# Designing a minibinder against ferritin

The target is ferritin from Chloroflexota: MRGAPMDKEQVIAELNHILSLEYTAVLQYTHESLLVDGLERPYYVEMFRREAAEALAHAHLIGEKIVALGGVPTTEVGEVVAATDLPEMLRINLRLESAAVEAYRRALAVAQDDVALRTVLESQVAAEQASVDELLRILKGVEEGGSEPRASEVPEPARARRARSRRA

The starting binder: MLSLEEQKRQRLALARGKDPDGEPYFSEAELRRLEAMSPEALVALFRAAQMDPDPLGEVERRLEAAQ

Co-folded model of the target and the binder:
């Protein structure tokens, strides 16, 4: 960690992974804001639109850092997942925000030499984690309103898998 | 917009990295397999795994499943 220069190529690669996730979030939340229906639509339209705008702001921030480091910002957008009901939309959002938390953590780990970049990434980890925490609370309420699911049926985003080291 | 070849280059730069514990994300054999893929196939592979909480682990799983 300390004493070794930052691997700029890996930092750019990690930031581009983040940028792609942020683009995906812009489209995912925008799509959901167009499709959400029912009594709860007024609340969730505003929530999804806010989340899309925040993702775009994050994309600008991260894209500027990529350019400053001499990298080329990606144009890749990940898969936008169609959903037909609110709980599924929220589960997709949770997966996306959880992936973002881990992506920001990875970038933070490799950006050790750049204090300004580390500060930005630390702030983003906290913001993305707050989004994850909020979604978990919302999902608990939405699922309780419909039925009584048991703990074994509530998926956890929880584990970073170790699969990358186990497969041949 | 960026060409598929440039997109492949960006994804390979990610795959060549190391996790926070200093462990490579992919074995040398896995990296060679990724490098041999067409740009279209590689980009699609990474895209499919992007929303996983451990996207590079999911890439590894999908790569093994395709063998």
């Amino acid at each position: 960690m300390r004493g070794a220069p930052m691997d700029k190529e890996q930092v750019i690669a990690e930031l581009n992974h983040i940028l792609s996730l942020e683009y995906t979030a812009v489209l995912q939340y925008t799509h959901e804001s167009l499709l959400v229906d029912g009594l709860e639509r007024p609340y969730y339209v505003e929530m999804f639109r806010r989340e899309a705008a925040e993702a775009l702001a994050h994309a600008h921030l991260i894209g500027e850092k990529i350019v400053a480091l001499g990298g080329v910002p990606t144009t890749e957008v990940g898969e936008v997942v169609a959903a037909t009901d609110l709980p599924e939309m929220l589960r997709i959002n949770l997966r996306l925000e959880s992936a973002a938390v881990e992506a920001y953590r990875r970038a933070l780990a490799v950006a050790q030499d750049d204090v300004a970049l580390r500060t930005v990434l630390e702030s983003q980890v906290a913001a993305e984690q707050a989004s994850v925490d909020e979604l978990l609370r919302i999902l608990k309420g939405v699922e309780e309103g419909g039925s009584e699911p048991r703990a074994s049926e509530v998926p956890e985003p929880a584990r970073a898998r170790r699969a990358r080291s186990r497969r041949a | 917009m960026l060409s598929l070849e440039e997109q492949k280059r960006q994804r390979l730069a990610l795959a060549r990295g190391k996790d926070p514990d200093g462990e490579p994300y992919f074995s040398e054999a896995e990296l060679r397999r990724l490098e041999a893929m067409s740009p279209e196939a590689l980009v699609a592979l990474f895209r499919a795994a992007q929303m996983d909480p451990d996207p590079l682990g999911e890439v590894e799983r999908r790569l093994e499943a395709a063998q």

All structures and binding outcomes here come from prediction, not measurement.

## 1. Position 14

Is tryptophan in place of the binder's Leu14 predicted to strengthen or weaken binding relative to the parent, the best design so far?

It is predicted to weaken it greatly. Leu14, in helix 1, rests against the target's Ala13, Glu14 and His17. The variant cannot be placed reliably, perhaps because the indole ring is too bulky for this helical surface.

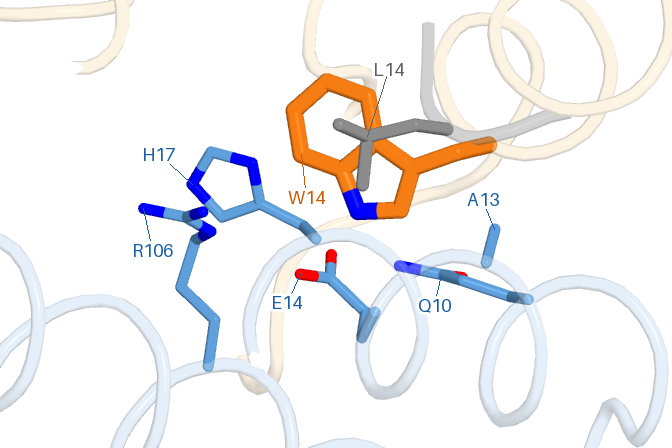
Tryptophan (orange) in place of Leu14 (gray), overlaid on the parent's pose, with target Ala13, Glu14 and His17 (blue). Here and below, any dashes link polar atoms that lie close in one sampled model; a bond that most other predictions lack is treated as absent in the text.

## 2. Positions 17 and 43

Does predicted binding rise with leucine in place of the binder's Gly17 and tyrosine in place of Val43?

No, it falls sharply. Gly17, in a loop, only grazes target Gln10, and Val43, in helix 3, grazes Glu76. The variant has no dependable binding position. Added bulk or the loss of glycine's flexibility could be responsible.

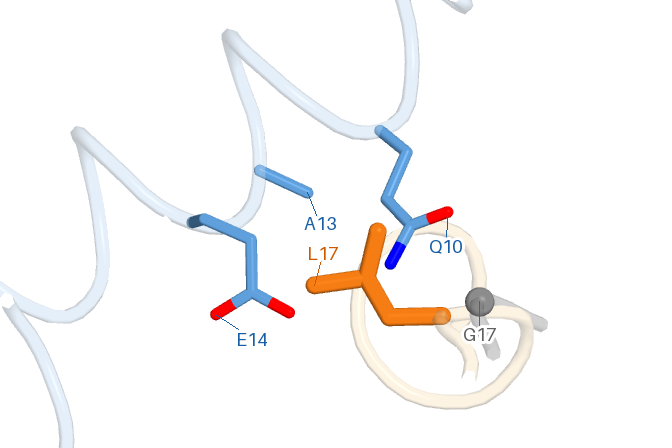
Leucine in place of Gly17, overlaid on the parent's pose, with target Gln10, Ala13 and Glu14.

## 3. Position 51

A colleague expects phenylalanine in place of the binder's Met51 to bind more poorly than the parent. Does the prediction agree?

No, predicted binding is comparable, and the parent stays. This loop methionine lies against target Ile92 and Leu96, while phenylalanine keeps only Leu96. Contacts from binder Gln7, Gln50 and Pro55 also drop away. The nonpolar patch seems to tolerate either hydrophobic side chain.

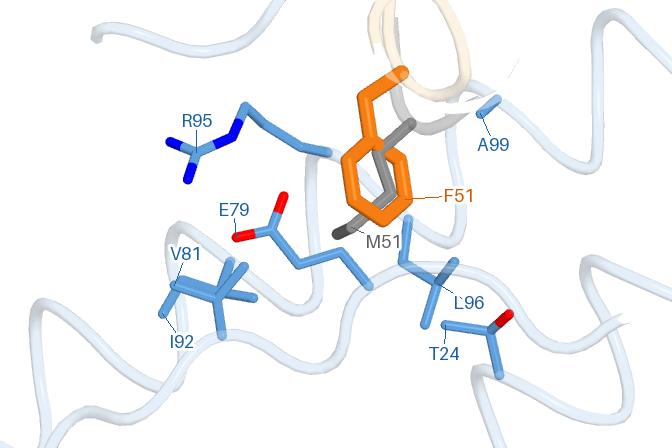
Phenylalanine in place of Met51, with target Ile92, Arg95 and Leu96.

## 4. Positions 10 and 50

Gain, loss or no change from histidine in place of the binder's Gln10 and tyrosine in place of Gln50?

A predicted loss. Gln10, in helix 1, hydrogen-bonds to target Thr74 and the Val72 backbone. Gln50, in helix 3, bonds to Ser20 and the Gly78 backbone and touches Leu21. The variant's placement is uncertain; rings may not reproduce the bonding geometry of these flexible amides.

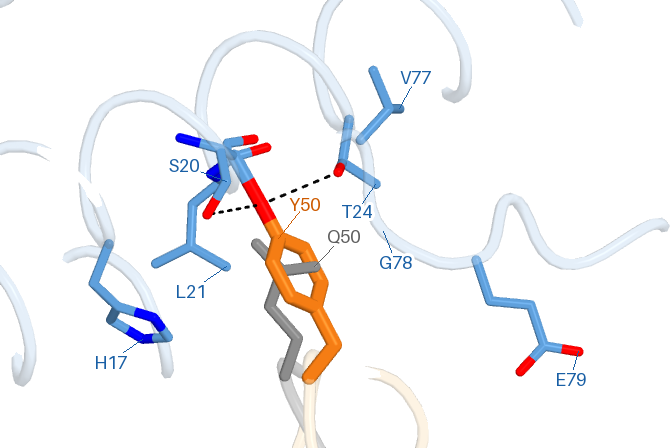
Tyrosine in place of Gln50, with target Ser20, Leu21 and Gly78.

## 5. Positions 30 and 47

Do lysine in place of the binder's Glu30 and isoleucine in place of Arg47 make it less effective?

Yes, it is predicted to bind less well. Glu30, in helix 2, has no steady target contact. Arg47, in helix 3, hydrogen-bonds to the target's Val77 backbone and lies along Gly78. No reliable complex emerges. Isoleucine lacks arginine's reach and polarity, but the charge reversal could also matter.

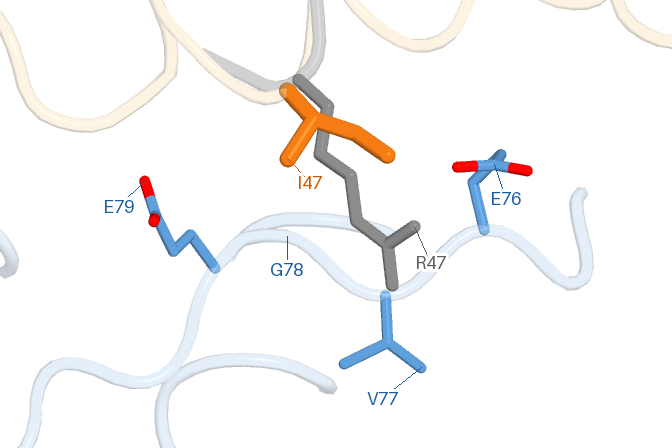
Isoleucine in place of Arg47, overlaid on the parent's pose, with target Val77 and Gly78.

## 6. Position 23

Would a variant with leucine in place of the binder's Glu23 outcompete the parent?

Plausibly yes: predicted binding improves, and this variant becomes the parent. Neither side chain at this loop position touches the target consistently, and binder Gln50 loses its bond to the Gly78 backbone. The contacts do not explain the gain.

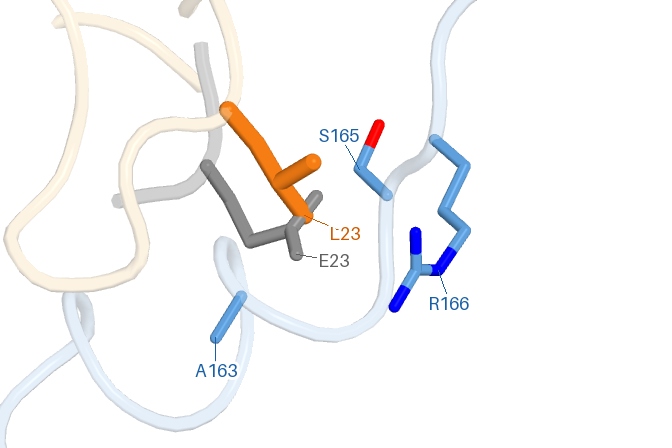
Leucine in place of Glu23, with target Ala163, Ser165 and Arg166.

## 7. Positions 50 and 51

Are glutamate in place of the binder's Gln50 and asparagine in place of Met51 predicted to strengthen or weaken binding?

They are predicted to weaken it greatly. In this parent, Gln50 bonds to target Ser20 and touches Leu21, while Met51 leans on Arg95 and Leu96. The variant finds no convincing position. Putting a charge and a short polar group beside these leucines may be costly, though the mutations' effects cannot be separated.

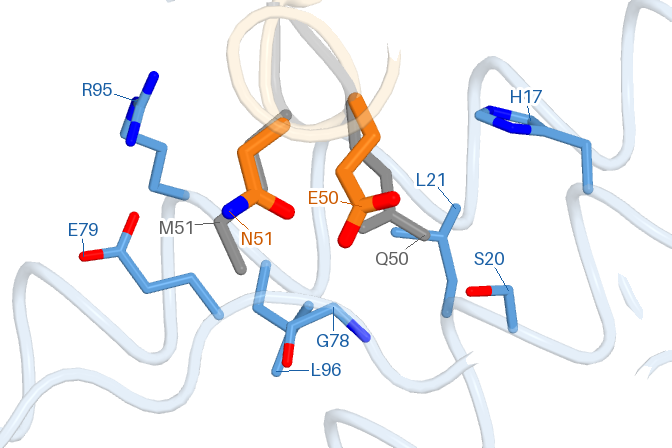
Glutamate in place of Gln50 and asparagine in place of Met51, overlaid on the parent's pose, with target Ser20, Leu21, Arg95 and Leu96.

## 8. Position 11

Does predicted binding rise with histidine in place of the binder's Arg11?

No, it stays about level, so the parent is kept. Arg11, in helix 1, hydrogen-bonds to target His17 and forms a salt bridge with Glu76. Histidine gives these up but touches and hydrogen-bonds to Glu76, while binder Tyr25 gains a bond to Glu14. A polar partner for Glu76 may be enough.

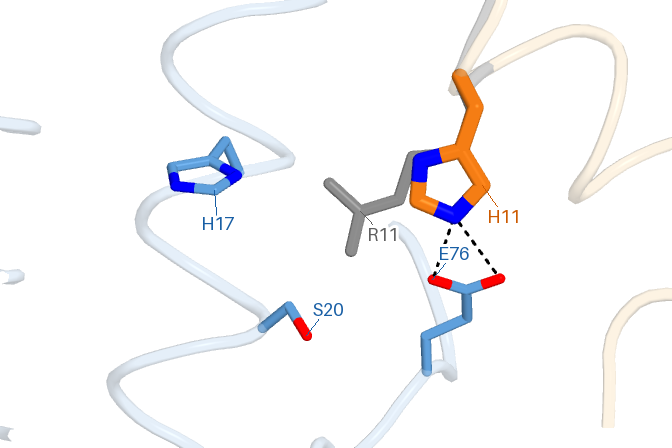
Histidine in place of Arg11, with target His17, Ser20 and Glu76.

## 9. Positions 2 and 50

Is a colleague justified in expecting poorer binding with arginine in place of both Leu2 and Gln50 of the binder?

Yes, predicted binding is far poorer. Leu2, in the opening loop, nestles against target Val72, Thr74 and Thr75, with a backbone bond to Thr75. Gln50 meets Ser20 and Leu21. The variant's position is unresolved; long, charged side chains may suit these uncharged spots poorly.

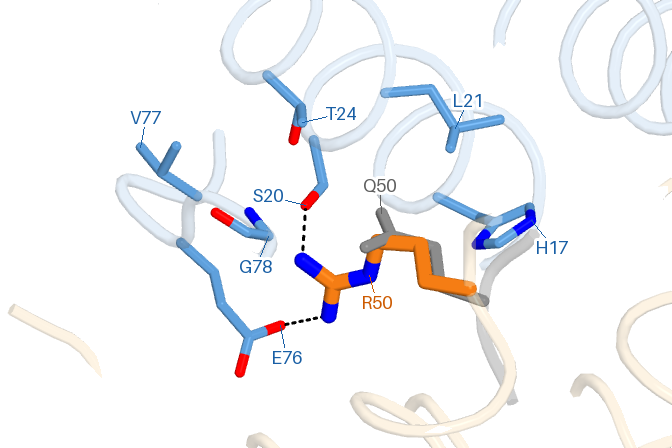
Arginine in place of Gln50, with target His17, Ser20 and Leu21.

## 10. Position 20

Gain, loss or no change from glutamate in place of the binder's Pro20?

A large predicted loss. The loop proline sits against target Ala109, whereas glutamate forms a salt bridge with Arg159. That favorable pairing does not explain the decline. Proline's rigidity may help shape the loop.

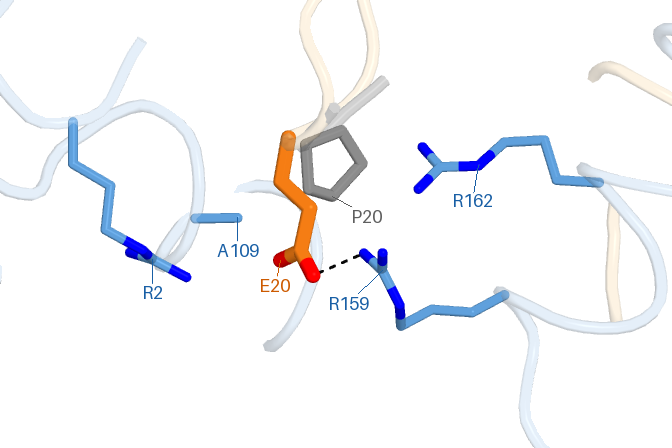
Glutamate in place of Pro20, with target Ala109 and Arg159.

## 11. Positions 11 and 19

Do leucine in place of the binder's Arg11 and asparagine in place of Asp19 make it less effective?

Yes, much less effective by prediction. Arg11 engages target His17 and Glu76, while the loop residue Asp19 has no lasting target contact. The variant cannot be positioned with confidence. Unlike arginine or histidine, leucine offers Glu76 no hydrogen bond, although changing Asp19 could also disturb the loop.

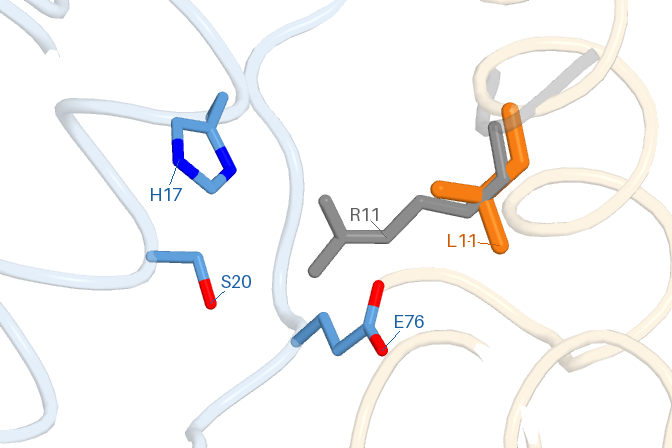
Leucine in place of Arg11, overlaid on the parent's pose, with target His17 and Glu76.

## 12. Positions 7 and 53

Would asparagine in place of both Gln7 and Pro53 let the binder outcompete its parent?

Plausibly it would lose, as predicted binding falls. Gln7, in helix 1, only brushes target Glu76, and the loop residue Pro53 brushes Glu102. Asn7 now bonds to Glu76, and Asn53 rests on Glu102. Binder Arg47 gains a salt bridge to Glu76, and Gln50 regains its Gly78 bond. However, Arg11 loses His17 and Glu76, and Leu2 loses its backbone bond to Thr75. The new contacts may displace more valuable ones.

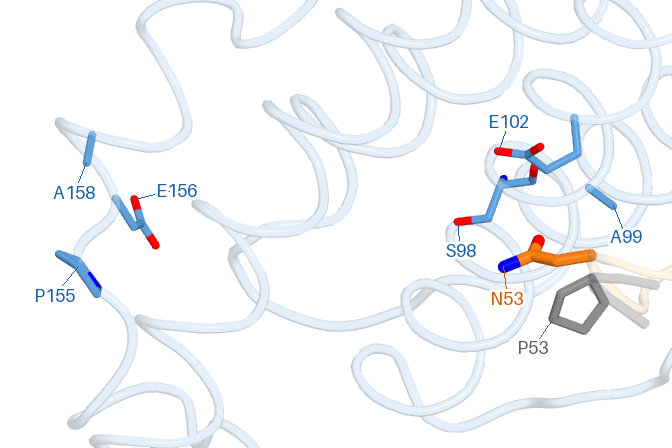
Asparagine in place of Pro53, with target Ser98, Ala99 and Glu102.

## 13. Positions 14 and 60

Are asparagine in place of the binder's Leu14 and arginine in place of Glu60 predicted to strengthen or weaken binding?

They are predicted to weaken it greatly. Leu14 covers target Ala13, Glu14 and His17, while Glu60, in helix 4, has no steady partner. No trustworthy arrangement appears. Together with the tryptophan result, this suggests that position 14 needs a medium-sized hydrophobic residue, though Arg60 may contribute.

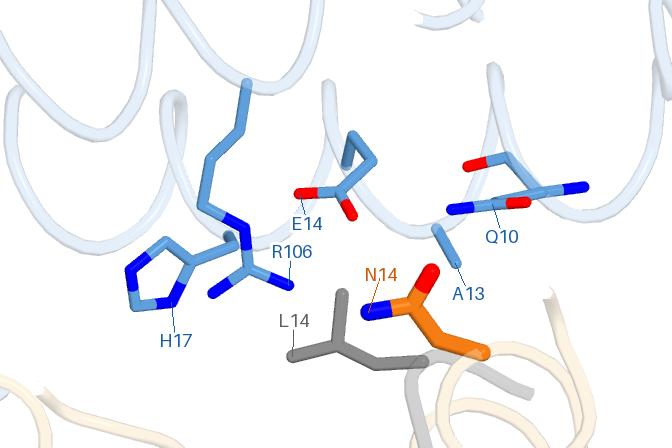
Asparagine in place of Leu14, overlaid on the parent's pose, with target Ala13, Glu14 and His17.

## 14. Position 55

Does predicted binding rise with valine in place of the binder's Pro55?

Yes, it rises sharply, and this variant becomes the parent. In the previous parent, Pro55 of helix 4 only skims target His17 and Arg106; valine settles against His17. Binder Pro53 gains contact with Ser98, while Pro20 loses Ala109 and Met51 loses Arg95. Better nonpolar contact with the histidine ring, or a less constrained backbone, may account for the gain.

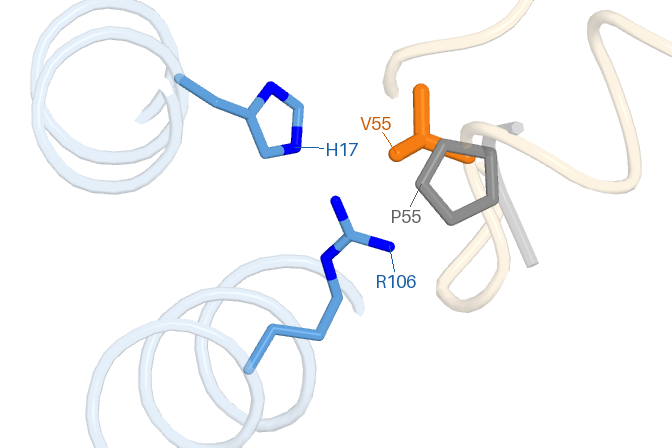
Valine in place of Pro55, with target His17 and Arg106.

## 15. Positions 47 and 55

A colleague expects poorer binding with lysine in place of the binder's Arg47 and phenylalanine in place of Val55. Does the prediction agree?

No, predicted binding is stronger, and both mutations are carried forward. Lysine lies along target Gly78 and Glu79, as arginine does in the parent, and phenylalanine keeps the His17 contact. Binder Pro20 recovers Ala109, and Tyr25 gains hydrogen bonds to Gln10 and Glu14. An aromatic ring may suit His17, but neither mutation can be credited alone.

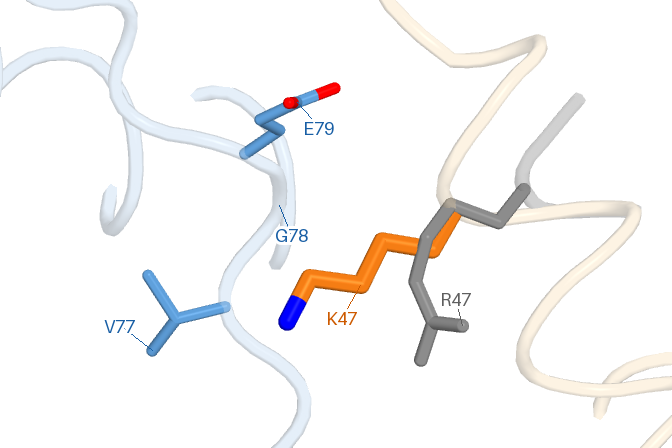
Lysine in place of Arg47, with target Val77, Gly78 and Glu79.

## 16. Positions 51 and 60

Gain, loss or no change from asparagine in place of the binder's Met51 and tyrosine in place of Glu60?

A large predicted loss. Met51 now fits among target Val81, Ile92, Arg95 and Leu96, and Glu60 forms a salt bridge with Arg166. The variant has no credible placement. Asparagine is short and polar for that patch, and tyrosine lacks the negative charge, so either could be responsible.

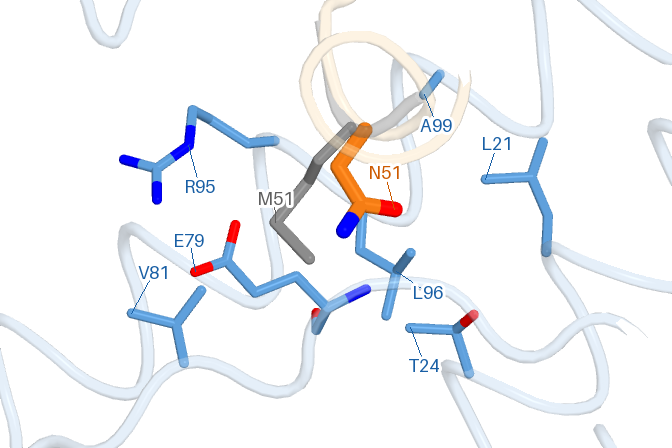
Asparagine in place of Met51, overlaid on the parent's pose, with target Val81, Arg95 and Leu96.

## What this target wants

The best design is variant 15, with Leu23, Lys47 and Phe55. Its interface is confidently modelled, and it is predicted to bind far better than the starting binder.

Its sequence: MLSLEEQKRQRLALARGKDPDGLPYFSEAELRRLEAMSPEALVALFKAAQMDPDFLGEVERRLEAAQ

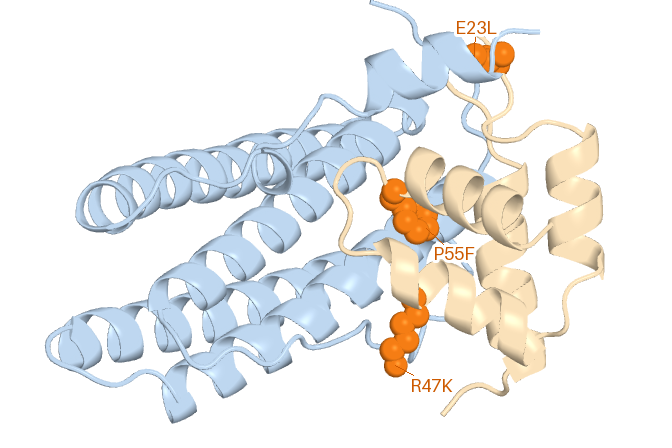
The final complex, with the target pale blue, the binder pale orange and the changed side chains as orange spheres.

The predictions favor hydrophobic binder residues at several sites: leucine at 14 against the target's first helix, phenylalanine or valine at 55 against His17, and methionine or phenylalanine at 51 against Leu96. Leucine at 23 is also favored, and touches target Arg167 in the final model.

Along the target loop from Val72 to Glu79, they favor keeping binder Leu2 and Gln10, arginine or histidine at 11 for Glu76, and a long basic residue at 47. Elsewhere, the best model has binder Gln50 bonding to Ser20, Tyr25 bonding to Gln10 and Glu14, and Glu60 pairing with Arg166.

The predictions disfavor tryptophan at binder position 14 and glutamate at 20, even though the latter adds a salt bridge. On the less certain evidence of paired mutations, they also argue against replacing Gln50, putting asparagine at 14 or 51, or placing aliphatic residues at 11 or 47.